The target was a toxin from Alphaproteobacteria, or one domain of it: MKALSFSPRAEADIDGIWDYSAENWGPDQADRYTDEIRDACHALASGGKQGRVTNVRPGYRKCPTGSHVIYFRDRGDWLEIIRVLHTAQDAERHL

The starting binder was an antibody Fv: VH: QVQLVQSGAEVKKPGASVKVSCKAFGYRFFLYIIHWVRQAPGQGLEWVGWIDLFNGVTNYAQKFQGRVTMTRDTSISTAYMELSRLRSDDTAVYYCARSRNPRSPFDIWGQGTMVTVSS VL: DIQMTQSPSSVSASVGDRVTIACRASESIDDDLNWYQQRPGKAPQLLIYAADELQSGVPSRFSGSGSGTDFTLTINSLQPEDFATYYCQQSYNTSSTFGGGTKLEIK

Co-folded model of the target and the binder:
Amino acid sequence: MKALSFSPRAEADIDGIWDYSAENWGPDQADRYTDEIRDACHALASGGKQGRVTNVRPGYRKCPTGSHVIYFRDRGDWLEIIRVLHTAQDAERHL
Amino acid sequence: QVQLVQSGAEVKKPGASVKVSCKAFGYRFFLYIIHWVRQAPGQGLEWVGWIDLFNGVTNYAQKFQGRVTMTRDTSISTAYMELSRLRSDDTAVYYCARSRNPRSPFDIWGQGTMVTVSS
Amino acid sequence: DIQMTQSPSSVSASVGDRVTIACRASESIDDDLNWYQQRPGKAPQLLIYAADELQSGVPSRFSGSGSGTDFTLTINSLQPEDFATYYCQQSYNTSSTFGGGTKLEIK
Repeated sequence: MKALSFSPRAEADIDGIWDYSAENWGPDQADRYTDEIRDACHALASGGKQGRVTNVRPGYRKCPTGSHVIYFRDRGDWLEIIRVLHTAQDAERHL
Repeated sequence: QVQLVQSGAEVKKPGASVKVSCKAFGYRFFLYIIHWVRQAPGQGLEWVGWIDLFNGVTNYAQKFQGRVTMTRDTSISTAYMELSRLRSDDTAVYYCARSRNPRSPFDIWGQGTMVTVSS
Repeated sequence: DIQMTQSPSSVSASVGDRVTIACRASESIDDDLNWYQQRPGKAPQLLIYAADELQSGVPSRFSGSGSGTDFTLTINSLQPEDFATYYCQQSYNTSSTFGGGTKLEIK
């Protein structure tokens, strides 16, 4: 299991996901949905999920969860979560 | 407001253990690393180790291997450092500080916890 | 372990002076060097990261330079609030090491 970090943009992505979810479905649902994203990140760090290579950037991998895609890379000593983007977003423009 | 608030001062006898807490406010606790740094009276800063708050992975300075344990409780946004088999030269102020990853600077520090070890 | 050596251990200066503090690493750490300020009785505060990047809210009279093994912190036009102890810190690997500190005192 590797240590796991979140980029500043990934932190903002998670905050935005919570805010949108809370506004549309309430804070309890927002907590549950962001917990699903957190669980997927945990599985990536532990090896329970490996994700898929993406051609958008060298060394990046992606893992879908819910309506979002987790973009991450392996920094050797730790795993870095780069972005958490909605499935409708263009990764090339947002990475 | 983003801050780290630590537990109060402790007085311990040699051979005992101490557990210091560090509670986070104003940000998503589990997205960060918590480092522990100590400072003996009149001395400099000494890195003790870090814990990844997301998954509990730890890295300890060699000097503290076998005596230090770092844990966290994400439900209350709190990190802990426990130091066992205390001796007088463990007397220090113990700080927690956060960083984004193991190679990032420490951008927010707790106020410090004085631990005194004396007979 | 990467060892960090600071010099001088203390310096006396007057308000308005320019002060330079040195930090040397035992092996190359590229630009992975951070500077912290610690006022008496207070926790350290991040001042400079990546050798020369000012942390948000830090006055422009502070600057950092260097790479590899030799680094400096410079304070231009010293202010009363700058009298403190300064520490360098390497963040080149996943362990960390602090310098011994430099105490800046009013003359």

Binder residues carry the prefix H: (heavy chain) or L: (light chain), and target residues carry none. Numbering is sequential along each chain.

The site comprised the target's N-terminal segment, including the Leu4 to Phe6 strand, helical residues from Pro8 to Trp18 and around Arg38 to His42, and a loop bearing Asp77 and Trp78. The heavy-chain CDRs made nearly all the contacts. Structures and changes in binding were all computed, not measured in the lab. Each mutant was built from and compared with the template, the best design at that point.

## Mutant H:N101I

In CDR-H3, H:Asn101 rested against Trp78. With isoleucine there, predicted affinity decreased sharply relative to the template. The mutant could not be placed reliably on the target, so any reason was tentative, but a branched, nonpolar side chain may have suited this loop poorly.

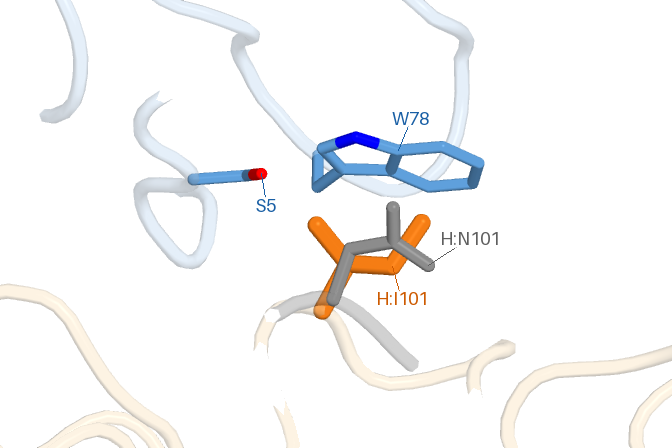
H:N101I is shown with the old side chain in gray, the new one in orange, and target residues Ser5 and Trp78 in blue. Dashes in these pictures mark polar contacts in a single prediction; the discussion ignores those that don't recur across predictions.

## Mutant H:R28M

H:Arg28 in CDR-H1 lay against Ile14 and Trp18 and formed a salt bridge with Asp15. The methionine mutant was predicted to come out about level with the template, which was retained. Methionine touched Ile14 and Asp15, suggesting that the salt bridge and the Trp18 contact were dispensable.

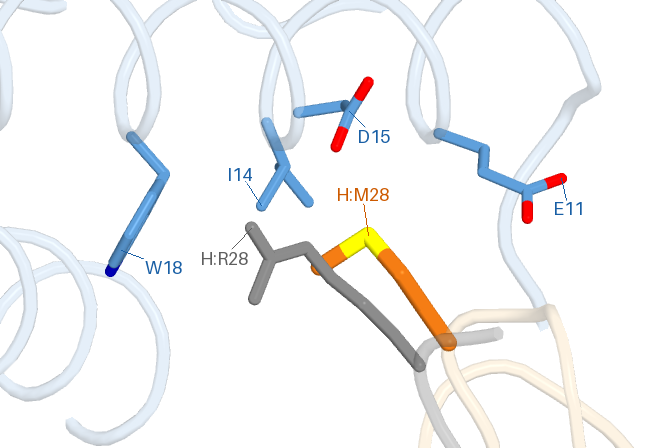
H:R28M is shown with Glu11, Ile14, Asp15 and Trp18.

## Mutant H:L31H

H:Leu31 in CDR-H1 contacted Phe6 and Glu11. Once histidine replaced it, binding was expected to fall far below that of the template. No dependable bound structure emerged. A polar, rigid ring was possibly a poor substitute for an aliphatic side chain beside Phe6.

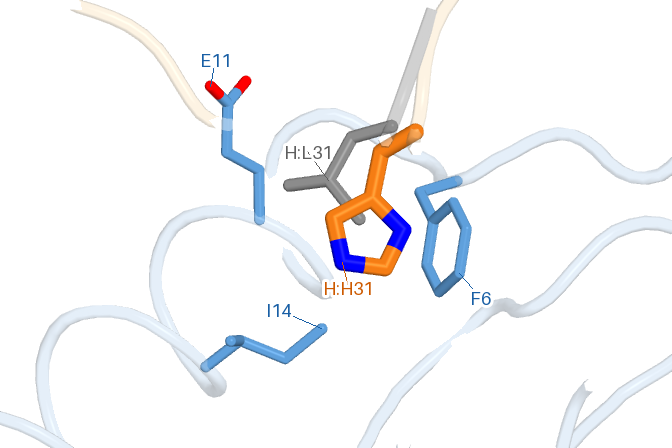
H:L31H is overlaid on the template's pose, with Phe6, Glu11 and Ile14.

## Mutant H:I33F

H:Ile33 in CDR-H1 made no consistent contact with the target. With phenylalanine included, the binder was predicted to outbind the template by a wide margin, and it became the new template. The ring reached Ala3, Leu4 and Ser5, probably filling a gap over the strand. Elsewhere, H:Asp52 stopped packing against Leu4, and H:Arg103 came near the like-charged Arg75.

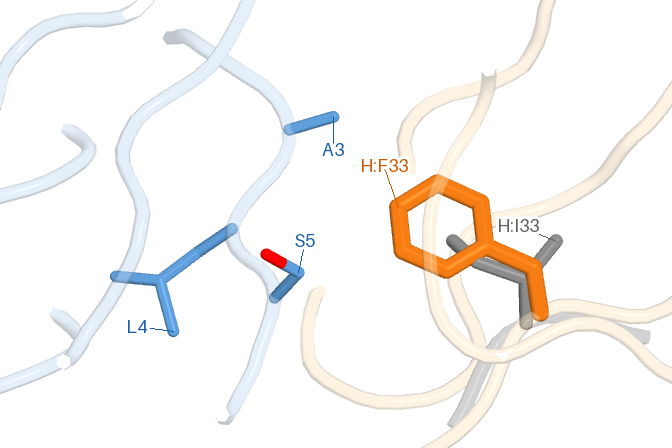
H:I33F is shown with Ala3, Leu4 and Ser5.

## Mutant H:R100Q

H:Arg100 in CDR-H3 packed against Pro8 and formed a salt bridge with Glu11. With glutamine there, computed affinity decreased greatly relative to the template. Glutamine kept the Pro8 contact and hydrogen-bonded to the Phe6 backbone, while H:Arg103 no longer lay near Arg75. Neither change appeared to make up for losing arginine's pairing with Glu11.

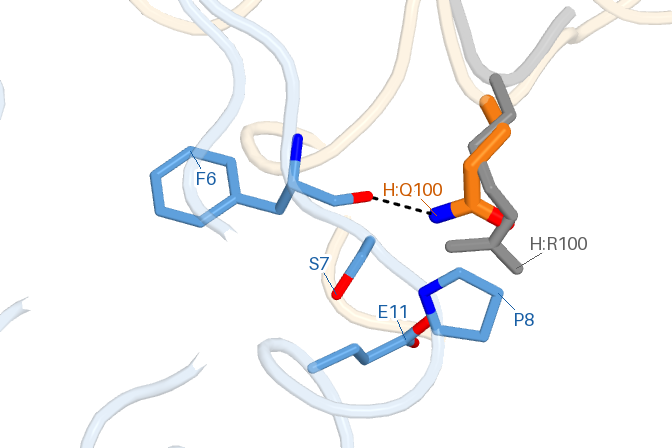
H:R100Q is shown with Phe6, Ser7, Pro8 and Glu11.

## Mutant H:N55D

H:Asn55 in CDR-H2 touched Met1 and hydrogen-bonded to the Lys2 backbone. The aspartate mutant was predicted to come out far behind the template. Its placement on the target was uncertain. Because the two side chains are similar in shape, the added negative charge was a plausible cause.

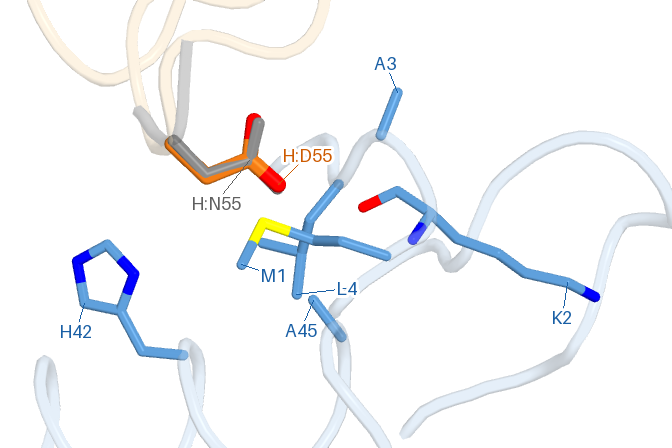
H:N55D is overlaid on the template's pose, with Met1 to Leu4, His42 and Ala45.

## Mutant H:R100K

Lysine replaced H:Arg100, the partner of Pro8 and Glu11. Binding was then expected to decrease steeply relative to the template. Lysine preserved both the packing and the salt bridge, so the contacts did not explain the loss. Arginine's flat guanidinium group may have offered a geometry that positive charge alone could not.

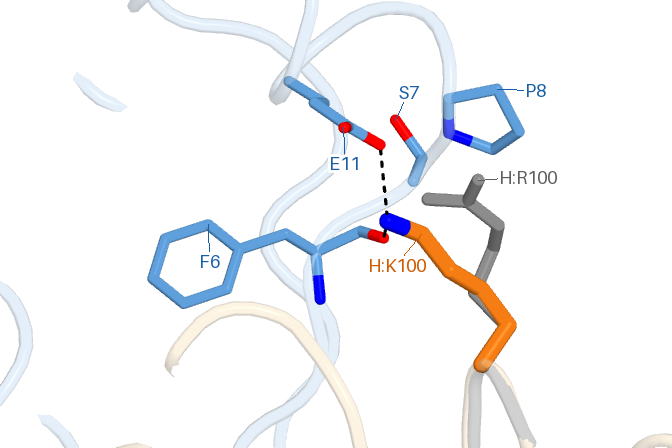
H:R100K is shown with Phe6, Ser7, Pro8 and Glu11.

## Mutant H:N55T

Threonine replaced H:Asn55, which contacted Met1 and the Lys2 backbone. With this mutation, the binder was predicted to outbind the template, and it was carried forward. Threonine stayed against Met1 without the backbone hydrogen bond, which was therefore apparently unnecessary. The contacts left the gain unexplained, although a compact, neutral residue seemed to suit the position.

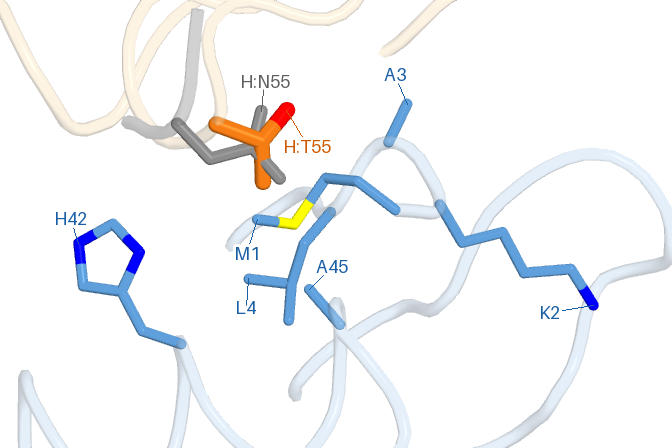
H:N55T is shown with Met1 to Leu4, His42 and Ala45.

## Mutant H:R100G

Glycine removed the H:Arg100 side chain that met Pro8 and Glu11. Modelled affinity decreased relative to the template. Glycine only grazed Ser5 and Phe6, and the loss of arginine's packing and charge pairing probably accounted for the decline.

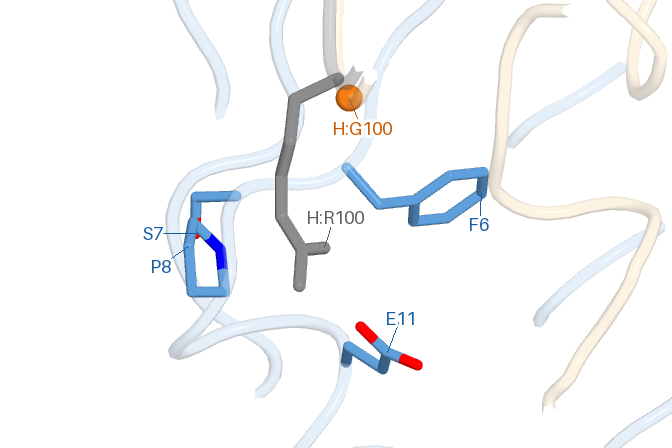
H:R100G is shown with Phe6, Ser7, Pro8 and Glu11.

## Mutant H:D52L

H:Asp52 in CDR-H2 touched Ala3 and hydrogen-bonded to the Leu4 backbone. The leucine mutant was predicted to trail the template by a large margin. It gave no trustworthy complex. Leucine's side chain cannot form hydrogen bonds and may have left a backbone group of the strand without a partner.

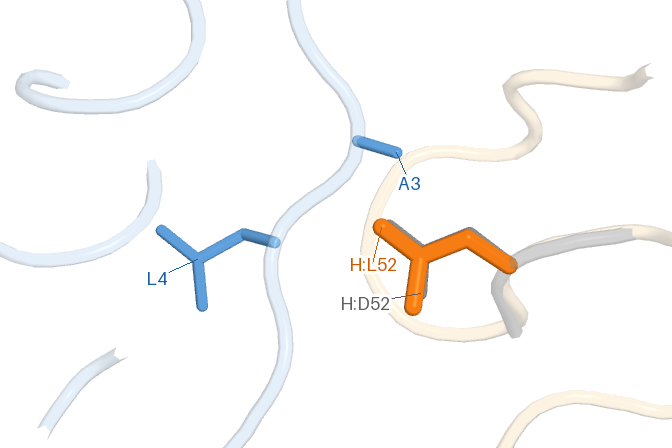
H:D52L is overlaid on the template's pose, with Ala3 and Leu4.

## Mutant H:R100I

Isoleucine took the place of H:Arg100 beside Pro8 and Glu11. Once it was introduced, binding was expected to drop far below that of the template. Isoleucine still met Pro8 but could not pair with Glu11, suggesting that nonpolar contact alone was insufficient here.

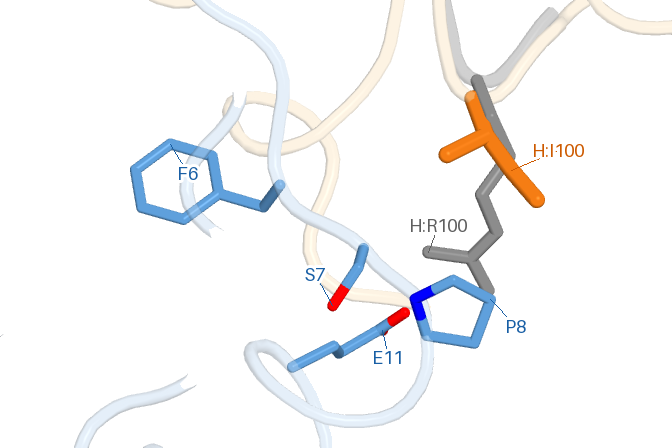
H:R100I is shown with Phe6, Ser7, Pro8 and Glu11.

## Mutant H:N101Q

H:Asn101, which lay against Trp78, was lengthened to glutamine. With this mutation, the binder was predicted to underperform the template. The Trp78 contact persisted, so the contacts offered no clear cause. The extra methylene may have moved the amide out of a favorable position.

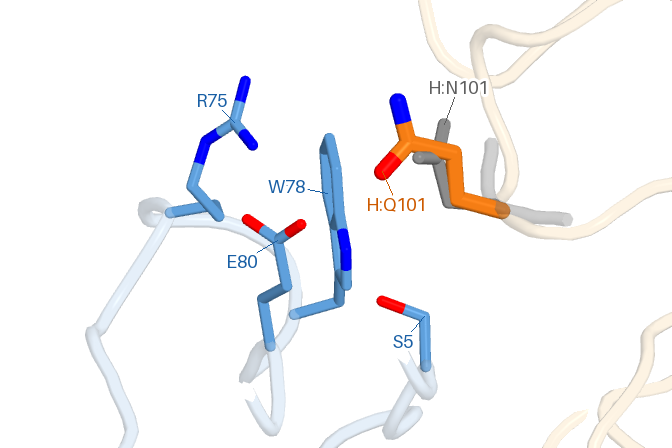
H:N101Q is shown with Ser5, Arg75, Trp78 and Glu80.

## Mutant H:R100Y

Tyrosine was substituted for H:Arg100, which engaged Pro8 and Glu11. Predicted affinity decreased relative to the template. The ring packed against Pro8, but the salt bridge was gone. Together with the other substitutions here, this pointed to a preference for arginine's combination of charge and shape.

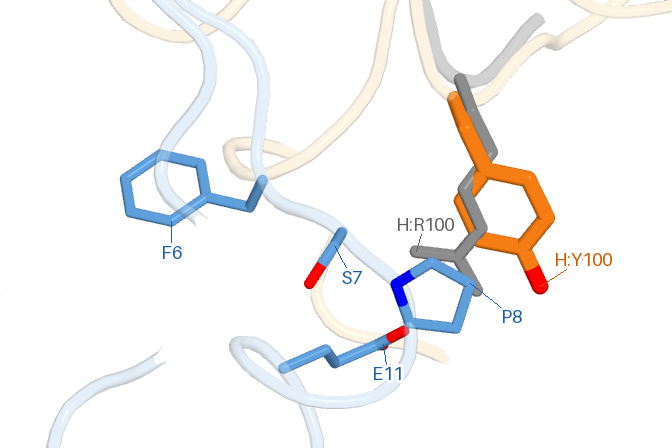
H:R100Y is shown with Phe6, Ser7, Pro8 and Glu11.

## Mutant H:F33L

H:Phe33 covered Ala3, Leu4 and Ser5. The leucine mutant was predicted to come out behind the template. Like the original isoleucine, leucine made no lasting contact with the target, implying that hydrophobicity was not enough without the reach of the ring.

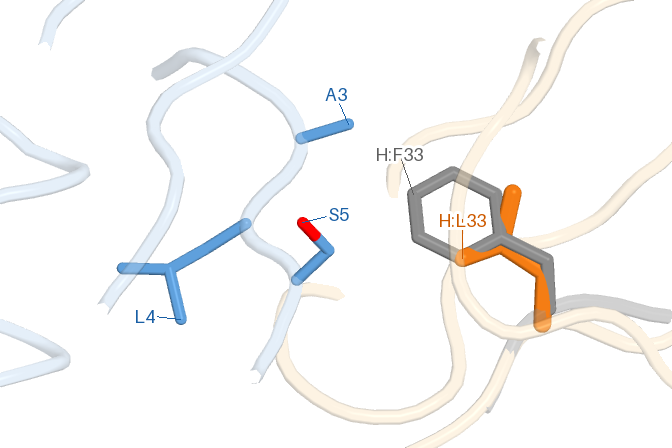
H:F33L is shown with Ala3, Leu4 and Ser5.

## Mutant L:T94K

L:Thr94 in CDR-L3 sat against Asp77 and Trp78. Once lysine replaced it, binding was expected to stay about level with the template, and the mutation was not kept. Lysine merely brushed Asp77 and formed no salt bridge, suggesting that this position contributed little.

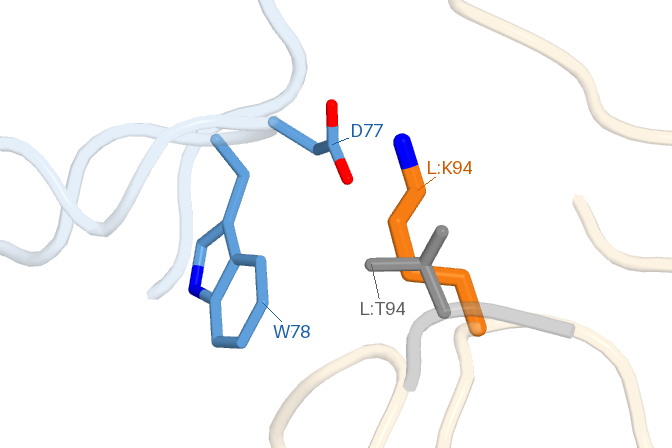
L:T94K is shown with Asp77 and Trp78.

## Mutant H:N101F

Phenylalanine replaced H:Asn101 next to Trp78. With it included, the binder was predicted to underperform the template severely. No reliable binding arrangement was obtained. Alongside the isoleucine and glutamine results, this suggested that the position needed a side chain both small and polar.

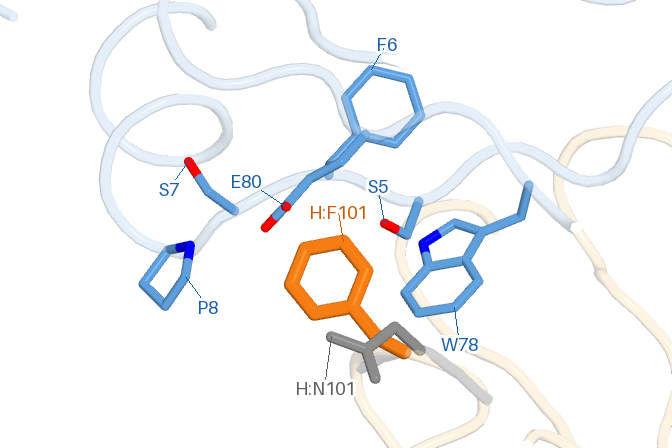
H:N101F is overlaid on the template's pose, with Ser5 to Pro8, Trp78 and Glu80.

## Mutant H:F33K

H:Phe33, lying over Ala3, Leu4 and Ser5, was changed to lysine. Computed affinity decreased sharply relative to the template. The complex could not be modelled with confidence. Removing the ring and placing a charge against this uncharged stretch were probably both unfavorable.

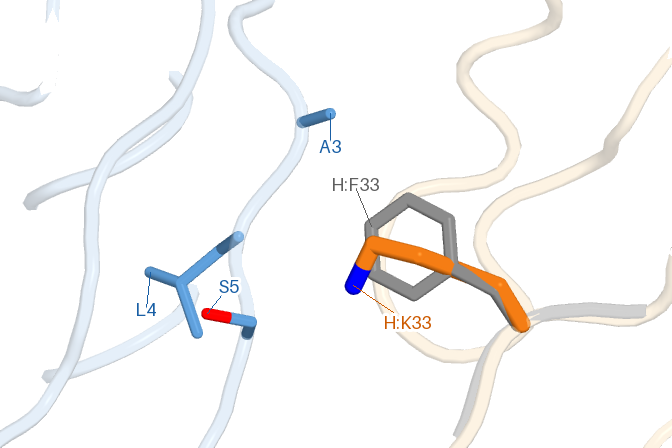
H:F33K is overlaid on the template's pose, with Ala3, Leu4 and Ser5.

## Mutant H:F54L

H:Phe54 in CDR-H2 sat among Leu4, Phe6, Arg38, Cys41 and His42. The leucine mutant was predicted to come out ahead of the template and was adopted. Leucine kept all of these partners, while H:Phe30 gained contact with Phe6 and H:Arg28 regained contact with Trp18, which had lapsed in the template. The smaller side chain may have fitted better between strand and helix, letting CDR-H1 settle closer.

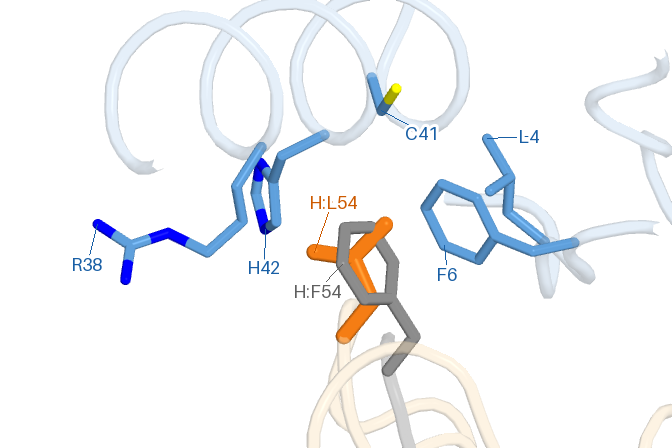
H:F54L is shown with Leu4, Phe6, Arg38, Cys41 and His42.

## Final design and target preferences

The best design, H:I33F + H:F54L + H:N55T, was predicted to bind far better than the starting Fv and had a confidently modelled interface. Its sequence was: VH: QVQLVQSGAEVKKPGASVKVSCKAFGYRFFLYFIHWVRQAPGQGLEWVGWIDLLTGVTNYAQKFQGRVTMTRDTSISTAYMELSRLRSDDTAVYYCARSRNPRSPFDIWGQGTMVTVSS VL: DIQMTQSPSSVSASVGDRVTIACRASESIDDDLNWYQQRPGKAPQLLIYAADELQSGVPSRFSGSGSGTDFTLTINSLQPEDFATYYCQQSYNTSSTFGGGTKLEIK

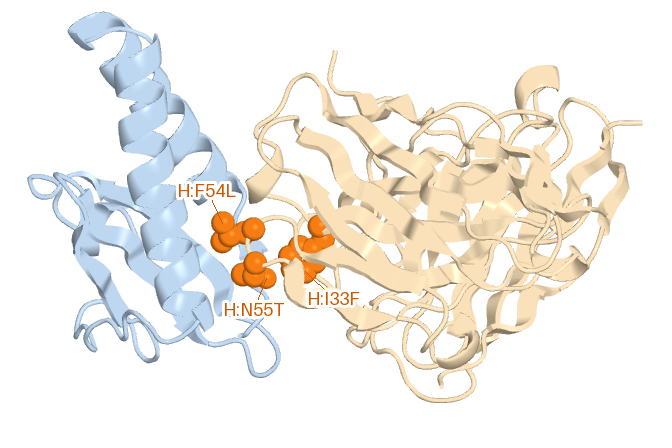
The final complex is shown with the target in pale blue, the binder in pale orange, and the side chains that differ from the start as orange spheres.

The predictions favored a binder that closely covered the target's N-terminal strand. This called for phenylalanine at H:33, the source of the largest gain, and aspartate at H:52 to hydrogen-bond with the Leu4 backbone. Leucine was preferred to phenylalanine at H:54, between strand and helix, and small, neutral threonine was preferred at H:55 beside Met1. The predictions also favored keeping nonpolar H:Leu31 against Phe6, H:Arg100 paired with Glu11, and the short amide of H:Asn101 against Trp78.

They disfavored histidine at H:31, aliphatic residues or lysine at H:33, leucine at H:52, negative charge at H:55, larger or nonpolar residues at H:101, and every tested replacement of H:Arg100, even lysine. H:28 and L:94 each tolerated the one substitution tried, with little change in predicted binding.